Fitting an antibody to a DUF7352 protein

The surface this antibody covers is mostly beta strands and their connecting loops, with exposed backbone, an acidic turn and a patch of hydrophobic side chains. It belongs to a DUF7352 domain-containing protein from Bacillales. All structures and binding changes here are computed predictions, not observations.

Target: MNNTIWKYVLKAGTLNEIDMPFGCELLSVETQGEDIVIYALVNTKEDKQQKVEVRTYGTGHDIDTNLTNGYKFLGTANLQAQSLMFHVFYKKTSTSH

Starting antibody Fv: VH: QVQLVQSGAEVKKPGSSVKVSCKASGGDDDYGPISWVRQAPGQGLEWMGWIIPYFGLTNYAQKFQGRVIITADESSNTAYMELNSLKSEDTAVYYCAKRLSTVVPLRGDNTLVYKTIWGQGTMVTVSS VL: DIVLTQTPLSLPVSLGDQASISCRSSQSLVDSYGNTYLHWYLQKPGQSPKLLIYKVSNRASGVPDRFSGSGSGTDFTLKISRVEAEDLGVYFCSQGRLFGRYTFGAGTKLELK

Predicted complex (target, then binder):
């Protein structure tokens, strides 16, 4: 089993689409300096990729998609000592190959 | 592709105010701040402040606190900078700017590559 | 606020020369994760500034590899290995996190001898 934990940095946007090895497991979200990062358990030998939608929303802001449609909550990232609170959700989509 | 387009040049008298607009086009969901930076003729760059339109949160340089008001209209993707109580020293080109990032996948993880976009600049001349 | 001091203020060169520009910060620009928030911009005559180097040594999108940045803590250097005509203009160092307060150095004019 060639599992490890990889770090993925998010761009500053409400939607990040990230290709991860198929069968990945999203673990956590945190802030590192100015960045929001997520951690995933991955199989380094897996050649197939899957797209993971990562959606990031501020407290009290409109949600532009139906989060009950296959999304899971990953965590809350706190930038600038609680001035910027981001709630992070994800959805793993089917492989495209 | 994202572009920042600013309102046109203005000539103002001392004691008045100016409001410069900065319209973002090209569509993205980047919630990063839009900064305002000015440059007096023959001088360097001076950061005035920024707004995060998504949160309505502002941050002002100490020099401009109390004189500058930065706002945004998220429905029109436009940020505004208003500078009050104008003096001849406020004669400058005023820029809006935004940092954008692109995710670059790497073996093992990913990284970000940055660029900036700047408006074309708005000349504000303050003279009696 | 953090003060950035650039030297020299004017740097005359011939095309093909190596150029080197210094920036010194009044305080350390390093965070607890080891990130250093020192950046370099180029402003060509009649144009808006453009990002060249971010976080000390990372080239921005589309920036040729003749530009390199180095340094640590409070002392930073931008180098151009072989100056080309398109490199002429004013170089600014800058500091700031994405959501932080920004400052700029006074600039270094790179110009032909």
């Amino acid at each position: 089993m060639n599992n490890t934990i990889w770090k993925y940095v998010l761009k500053a946007g409400t939607l990040n689409e990230i290709d991860m090895p198929f069968g990945c497991e999203l673990l956590s979200v945190e802030t590192q300096g100015e960045d929001i990062v997520i951690y995933a358990l991955v199989n380094t030998k897996e050649d197939k990729q899957q797209k993971v939608e990562v959606r990031t929303y501020g407290t009290g802001h409109d949600i532009d998609t139906n989060l009950t449609n296959g999304y899971k909550f990953l965590g809350t990232a706190n930038l600038q000592a609680q001035s910027l609170m981001f709630h992070v959700f994800y959805k793993k989509t089917s492989t495209s190959h | 592709q994202v572009q920042l387009v600013q309102s046109g040049a203005e000539v103002k008298k001392p004691g008045s105010s100016v409001k410069v607009s900065c319209k973002a086009s090209g569509g993205d969901d980047d919630y990063g701040p839009i900064s305002w930076v000015r440059q007096a003729p023959g001088q360097g760059l001076e950061w005035m402040g920024w707004i995060i339109p998504y949160f309505g949160l502002t941050n002002y340089a100490q020099k401009f606190q109390g004189r500058v008001i930065i706002t945004a209209d998220e429905s029109s993707n436009t940020a505004y900078m208003e500078l009050n109580s104008l003096k001849s020293e406020d004669t400058a080109v005023y820029y809006c700017a935004k940092r954008l990032s692109t995710v670059v996948p790497l073996r093992g993880d990913n990284t970000l590559v940055y660029k900036t976009i700047w408006g074309q600049g708005t000349m504000v001349t303050v003279s009696s | 606020d953090i003060v950035l001091t650039q030297t020299p203020l004017s740097l005359p060169v011939s095309l093909g020369d190596q150029a080197s520009i210094s920036c010194r910060s009044s305080q350390s620009l390093v965070d607890s994760y080891g990130n250093t928030y020192l950046h370099w911009y180029l402003q060509k005559p009649g144009q808006s500034p453009k990002l060249l180097i971010y976080k000390v040594s990372n080239r921005a999108s589309g920036v040729p590899d003749r530009f390199s940045g180095s340094g640590s803590g409070t002392d930073f250097t931008l180098k151009i290995s072989r100056v080309e005509a398109e490199d002429l203009g004013v170089y600014f160092c800058s500091q700031g996190r994405l959501f932080g307060r920004y400052t700029f150095g006074a600039g270094t004019k790179l110009e032909l001898k």

Numbering runs sequentially along each chain. Antibody residues are marked VH or VL, and unmarked residues are the target's. Each round mutates the incumbent, the best design so far. Because mutations come in groups, any explanation is an inference.

Problem: Round 1 makes VH Y31L and S101D with VL Y33N and L98Q. VH Tyr31 contacts Ala12 through Thr14, Thr56 and Phe86, while VH Ser101 grazes Lys11 and Ala12. VL Tyr33 rests on Gln32 and Gly33, and VL Leu98 holds Glu34. Is binding gained or reduced?

Solution: Greatly reduced, the model predicts. The antibody shifts, VH Leu31 finds no steady partner and VL Gln98 lets go of Glu34. Loosening two separate anchors probably costs too much.

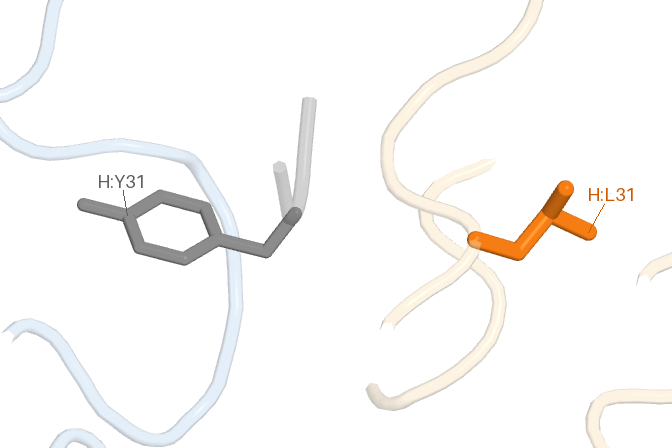
VH Y31L, with the old binder laid onto the new pose, the old side chain gray and the new orange; target residues would be blue, but none is near enough to draw. Only one of the repeated predictions is pictured each time, with dashes for its possible hydrogen bonds; the discussion ignores those that don't recur across predictions.

Problem: Round 2 makes VH L57K, N110E and L112M with VL N35L. VH Leu57 touches Leu84, VH Asn110 lies along Tyr8 and Val9, and VH Leu112 meets Val9 and Lys11. VL Asn35 has no steady contact. Does this favour binding?

Solution: The prediction disfavours it. VH Glu110 adds a backbone hydrogen bond to Lys7, but VH Met112 misses Lys11. Glu34 also loses its bonds to VH Tyr114 and VL Lys55, which may outweigh the gain.

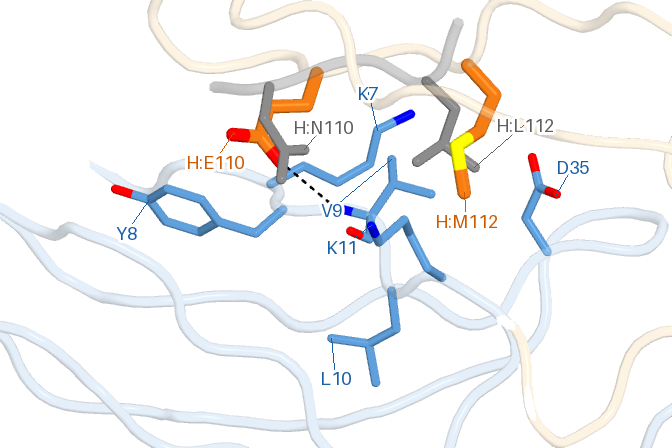
VH N110E and L112M beside target Lys7 through Lys11 and Asp35.

Problem: Round 3 makes VH I52L, G108N and N110A with VL Y33R. VH Ile52 sits on Leu84, VH Gly108 brushes Trp6 and Lys7, VH Asn110 bonds to Val9's backbone, and VL Tyr33 covers Gln32 and Gly33. Is the target held more firmly?

Solution: No, far less firmly in the model. No reliable pose emerges, so contacts cannot explain why.

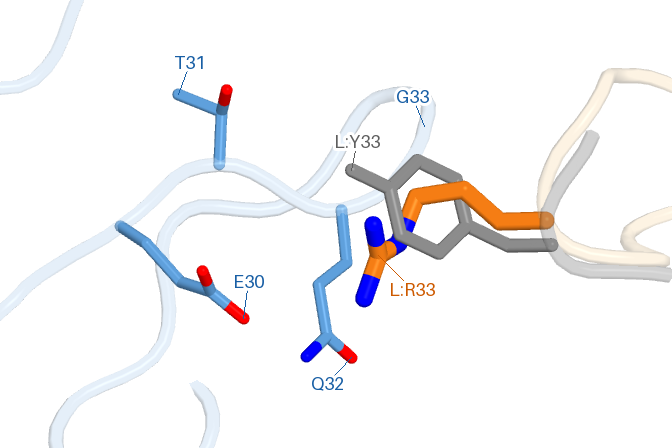
VL Y33R laid onto the earlier pose, near target Glu30 through Gly33.

Problem: Round 4 makes VH Y31K, L57K and D109G with VL F99Y. VH Tyr31 lies between the Ala12 loop and Phe86, VH Leu57 touches Leu84, and VH Asp109 touches Lys7. VL Phe99 covers Leu79, Gln80 and Leu84. Does this variant outperform the incumbent?

Solution: It does, by prediction, and becomes the incumbent with all four mutations. VH Lys31 keeps the backbone bond to Ala12 and adds hydrogen bonds to Thr14 and Thr56's backbone. VH Lys57 moves to Ser83, and VL Tyr99 preserves the aromatic packing. VH Gly109 hardly touches anything, but its flexibility may let VH Gly108 form its new backbone bond with Lys7.

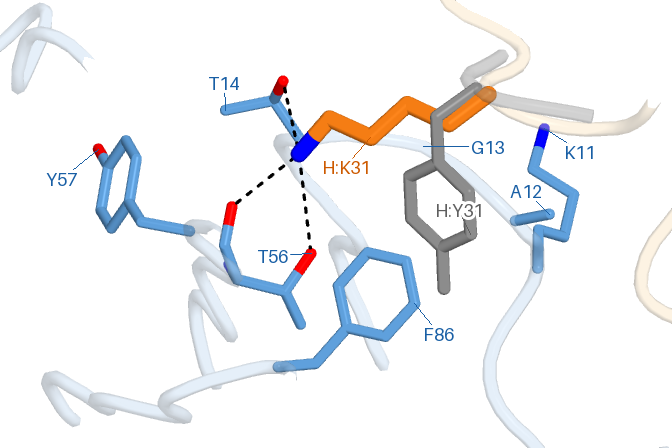
VH Y31K among target Ala12, Gly13, Thr14, Thr56 and Phe86.

Problem: Round 5 makes VH R99K and N110F. VH Arg99 forms a salt bridge with Glu34, and VH Asn110 contacts Tyr8 and Val9. Does the variant bind less well?

Solution: Yes, much less well in the prediction. VH Phe110 makes backbone bonds with Lys7 and Val9 and reaches Ile18, but VH Lys99 loses the bridge. Charge alone seems insufficient without arginine's reach and forked tip.

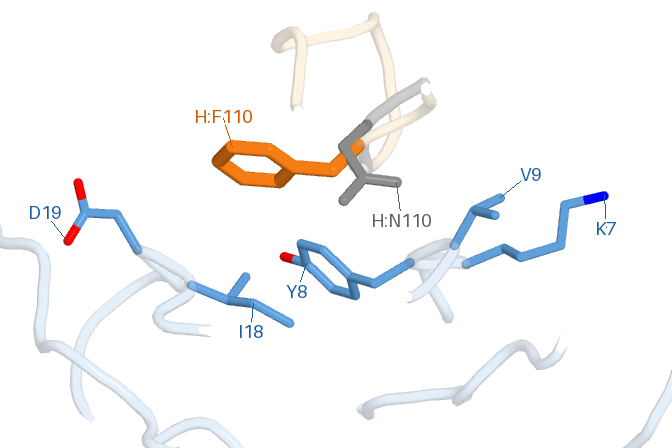
VH N110F beside target Lys7, Tyr8, Val9 and Ile18.

Problem: Round 6 makes VH F55L, R99Y and G109L with VL K55F. VH Phe55 covers Gly58, Leu84 and Phe86, VH Gly109 skims Trp6 through Tyr8, and VH Arg99 and VL Lys55 both pair with Glu34. Does the fit improve?

Solution: No, predicted binding worsens sharply. The model cannot settle on a pose, though removing both of Glu34's positive partners is a plausible cause.

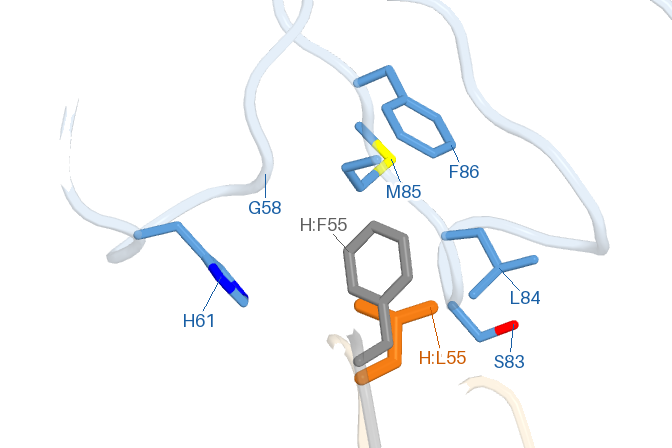
VH F55L laid onto the earlier pose, near target Gly58, His61, Leu84 and Phe86.

Problem: Round 7 makes VH V103R, G108F and G109L with VL K55S. VH Val103 touches Lys11, the two glycines run beside Lys7, and VL Lys55 pairs with Glu34. Is binding gained or reduced?

Solution: Predicted binding drops steeply, again without a trustworthy pose. Bulk in the glycine turn or the missing charge could be responsible.

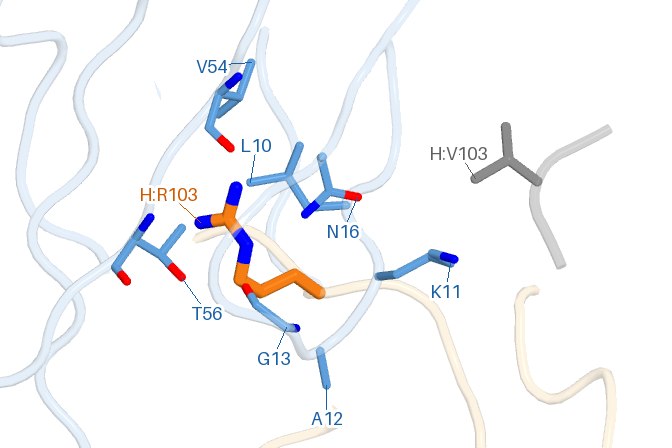
VH V103R laid onto the earlier pose, near target Leu10 through Gly13.

Problem: Round 8 makes VH I52T and F55S. VH Ile52 and Phe55 share Leu84, and the latter also covers Gly58 and Phe86. Does this favour binding or disfavour it?

Solution: The model strongly disfavours it. VH Thr52 loses contact, while VH Ser55 keeps Phe86 and bonds to His61 through its backbone. Neither reaches Leu84, suggesting that small polar residues cover this greasy patch poorly.

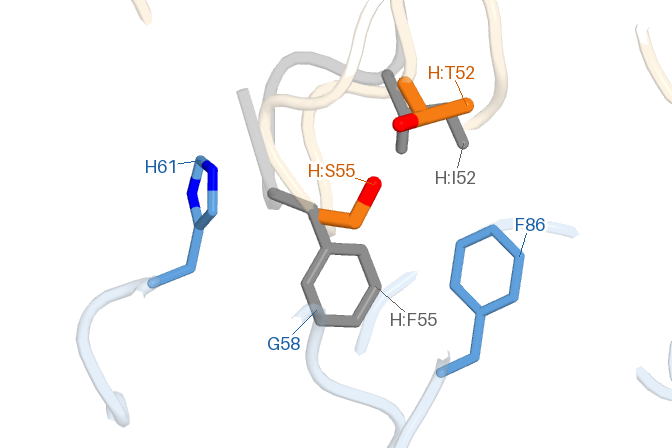
VH F55S and I52T, with the old binder laid onto the new pose, near target Gly58, His61 and Phe86.

Problem: Round 9 makes VH D30E, Y54V and G108Y with VL L98S. VH Asp30 touches Ala12, VH Tyr54 bonds to Gly58 and His61, VH Gly108 bonds to Lys7, and VL Leu98 holds Glu34. Is the grip firmer than the incumbent's?

Solution: No, it is predicted to be looser. VL Ser98 gains a hydrogen bond to Glu34, but VH Val54 loses Gly58, and VH Tyr108 trades its Lys7 bond for packing on Trp6. Those bonds to target backbone may matter more.

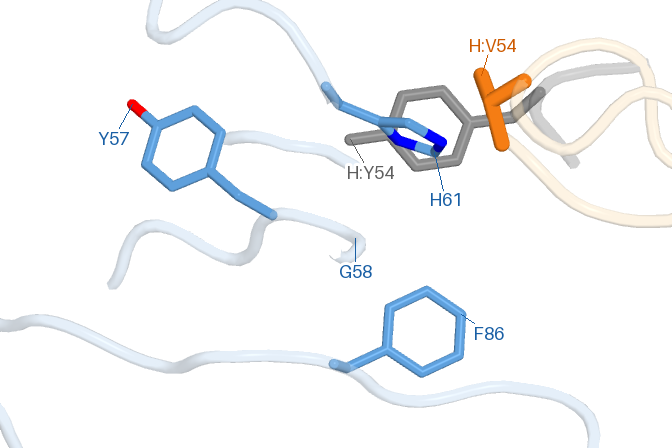
VH Y54V beside target Tyr57, Gly58, His61 and Phe86.

Problem: Round 10 makes VH D30G and L112W, where the old residues pack on Ala12 and Val9, respectively. Does the variant beat the incumbent?

Solution: No, its computed binding is weaker. VH Gly30 bonds to Ala12's backbone, and VH Trp112 keeps Val9 while bonding to Asp35. Despite small losses elsewhere, the contacts offer no clear explanation.

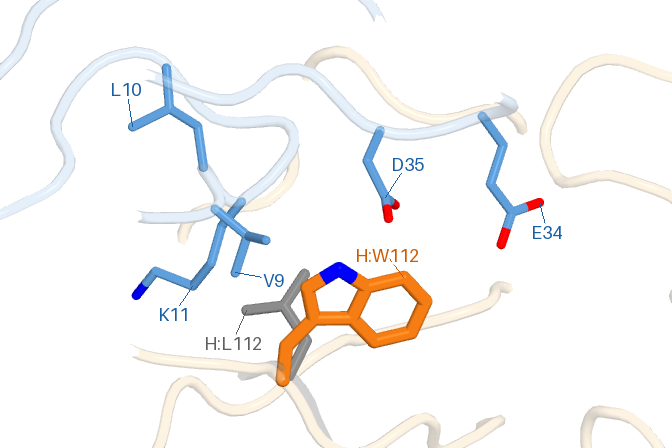
VH L112W near target Val9, Lys11, Glu34 and Asp35.

Problem: Round 11 makes VH G109D and VL Y99I. VH Gly109 skims Trp6 through Tyr8, and VL Tyr99 covers Leu79, Gln80 and Leu84. Does the variant bind less well?

Solution: Yes, far less well, the model says. The pose shifts, with the restored VH Asp109 on Trp6 and Tyr8 and VL Ile99 over at Gly33. Isoleucine may be too short to replace the ring across the leucines.

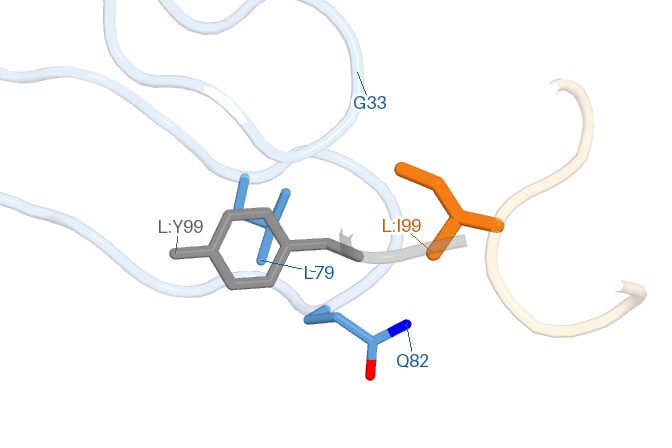
VL Y99I, with the old binder laid onto the new pose, near target Gly33, Leu79 and Gln82.

Problem: Round 12 makes VH W50T and VL Y37H. VH Trp50 only grazes Gln80, while VL Tyr37 presses on Glu34. Does complementarity improve?

Solution: No, modelled binding worsens. Neither replacement keeps a steady contact, and the antibody moves. The larger rings may help brace its position.

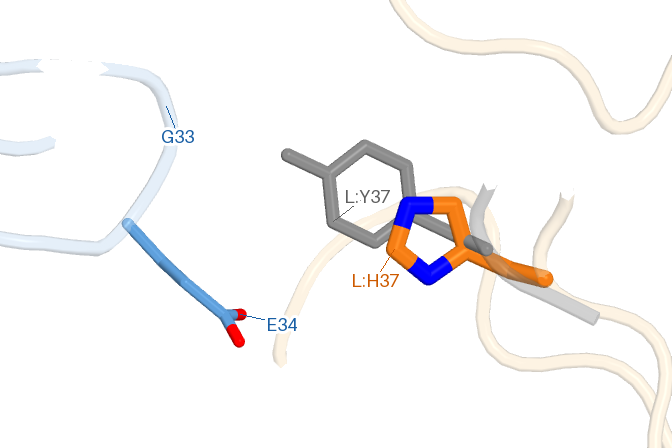
VL Y37H near target Gly33 and Glu34.

Problem: Round 13 makes VH Y54F and R99H. VH Tyr54 bonds to Gly58 and His61, and VH Arg99 pairs with Glu34. Is binding gained or reduced?

Solution: Heavily reduced, by prediction. VH Phe54 only packs on His61, lacking a hydroxyl to offer Gly58. VH His99, shorter and mostly uncharged, forms no bridge. Both losses probably contribute.

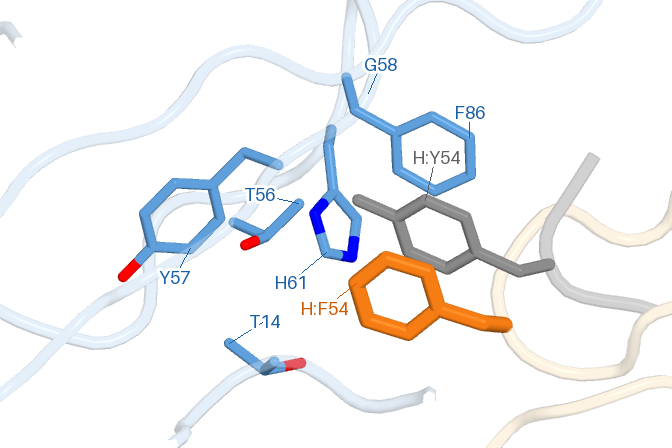
VH Y54F near target Thr14, Gly58, His61 and Phe86.

Problem: Round 14 makes VH K57I and VL Y33A. VH Lys57 touches Ser83, and VL Tyr33 covers Gln32 and Gly33. Does this favour binding?

Solution: It is strongly disfavoured in the model. VH Ile57 reaches His61, Leu84 and Phe86, but VL Ala33 loses Gly33 and the pose shifts. Extra hydrophobic contact apparently cannot offset the disruption.

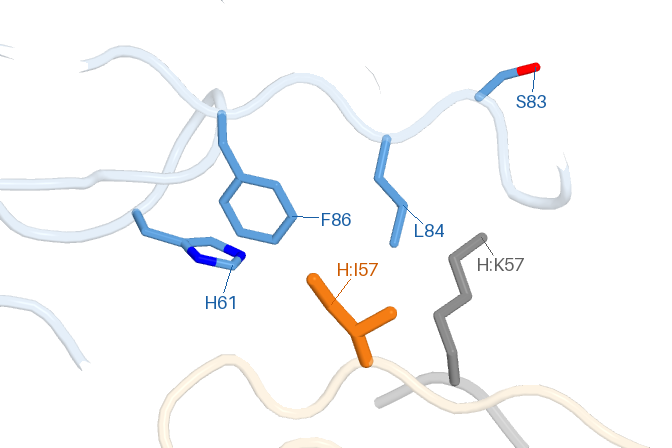
VH K57I beside target His61, Ser83, Leu84 and Phe86.

Problem: Round 15 makes VH S101I and VL Y99D. VH Ser101 brushes Lys11, and VL Tyr99 covers Leu79, Gln80 and Leu84. Is the target bound more firmly?

Solution: No, the predicted hold is far weaker. The antibody shifts, VH Ile101 still only brushes Lys11, and VL Asp99 just grazes Ala81. A small charged residue likely suits the leucine patch badly.

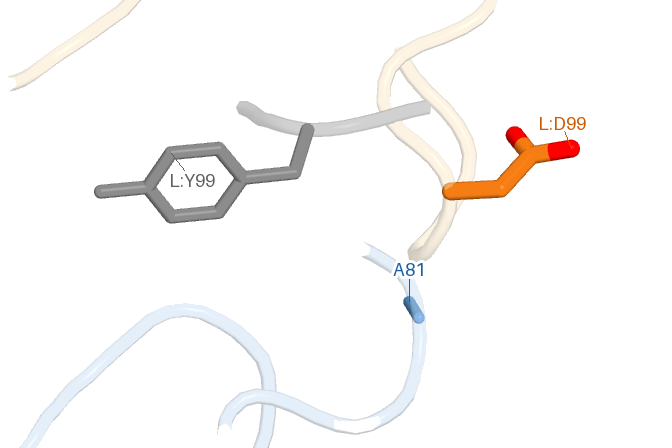
VL Y99D, with the old binder laid onto the new pose, near target Ala81.

Problem: Round 16 makes VH G32A and V103S. VH Gly32 is at the edge of contact with Ala12, and VH Val103 packs on Lys11. Does this variant outperform the incumbent?

Solution: Yes, predicted binding improves, and both mutations carry forward. VH Ala32 bonds backbone to backbone with Ala12, and VH Asp30 takes over Thr14 from VH Asp29. VH Ser103 eases off Lys11 as VH Ser101 settles against it. Alanine, being less flexible than glycine, may steady the loop.

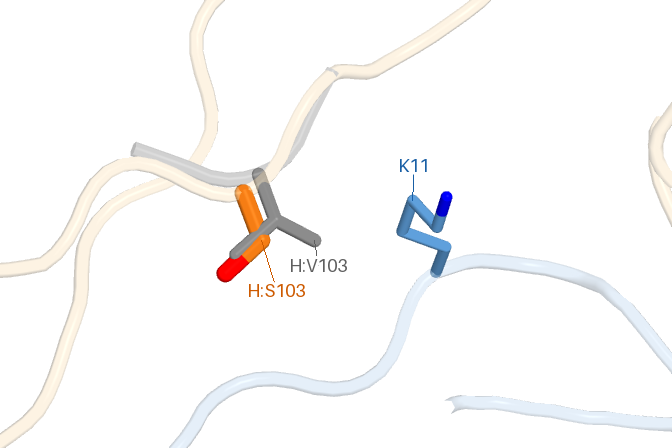
VH V103S beside target Lys11.

Problem: Round 17 makes VH W50P and VL Y99I. VH Trp50 now packs on Gln82, while VL Tyr99 covers Leu79 and Leu84 and bonds to Gln82 through its backbone. Does the variant bind less well?

Solution: Yes, less well in the model. VH Pro50 has no steady contact, and VL Ile99 again leaves the leucines, this time for Gly33 and Glu34. This patch seems to prefer broad rings.

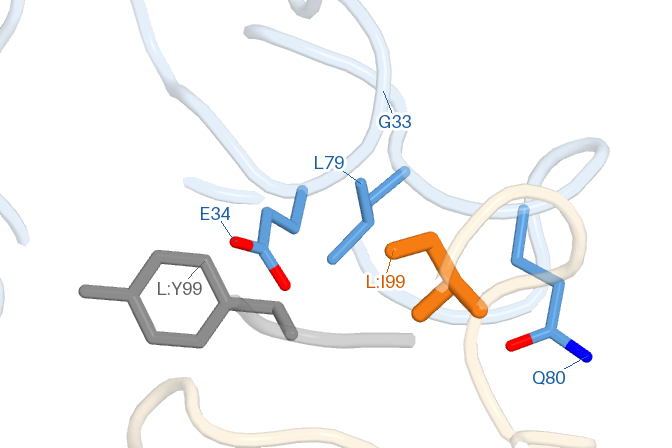
VL Y99I, with the old binder laid onto the new pose, near target Gly33, Glu34, Leu79 and Gln80.

The best design is round 16's, carrying VH Y31K, G32A, L57K, V103S and D109G with VL F99Y. Its interface is confidently modelled, and it is predicted to bind far better than the start.

Final design: VH: QVQLVQSGAEVKKPGSSVKVSCKASGGDDDKAPISWVRQAPGQGLEWMGWIIPYFGKTNYAQKFQGRVIITADESSNTAYMELNSLKSEDTAVYYCAKRLSTSVPLRGGNTLVYKTIWGQGTMVTVSS VL: DIVLTQTPLSLPVSLGDQASISCRSSQSLVDSYGNTYLHWYLQKPGQSPKLLIYKVSNRASGVPDRFSGSGSGTDFTLKISRVEAEDLGVYFCSQGRLYGRYTFGAGTKLELK

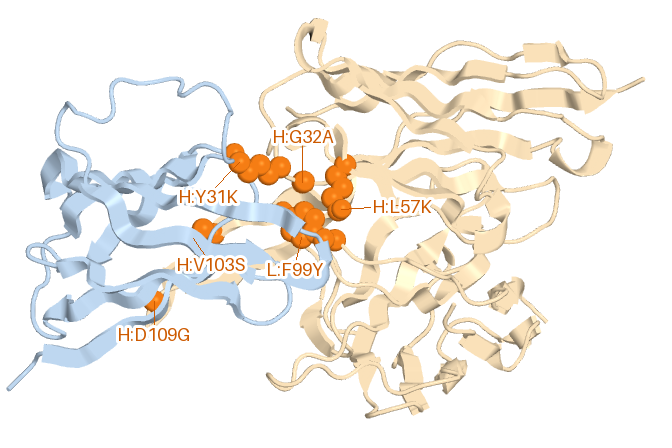
The final complex, with the target pale blue, the antibody pale orange and the mutated side chains as orange spheres.

The predictions favour a binder that pairs with this target's exposed backbone. VH Asp30, Lys31 and Ala32 hydrogen-bond to Ala12, Thr14 and Thr56. A glycine turn at VH 108 and 109, followed by VH Asn110, follows Lys7 through Val9, and VH Tyr54 bonds to Gly58.

Glu34 appears to want positive partners, VH Arg99 and VL Lys55, with VL Tyr37 and Leu98 packed around it and VL Tyr33 on the neighbouring Gln32 and Gly33. Leu79, Leu84 and Phe86 suit hydrophobic cover from VH Ile52, VH Phe55 and an aromatic at VL 99, with VH Trp50 and Lys57 alongside at Gln82.

Although no mutation was tested alone, the predictions argue against removing those rings, replacing the arginine or crowding the glycine turn. New contacts rarely make up for losing these anchors.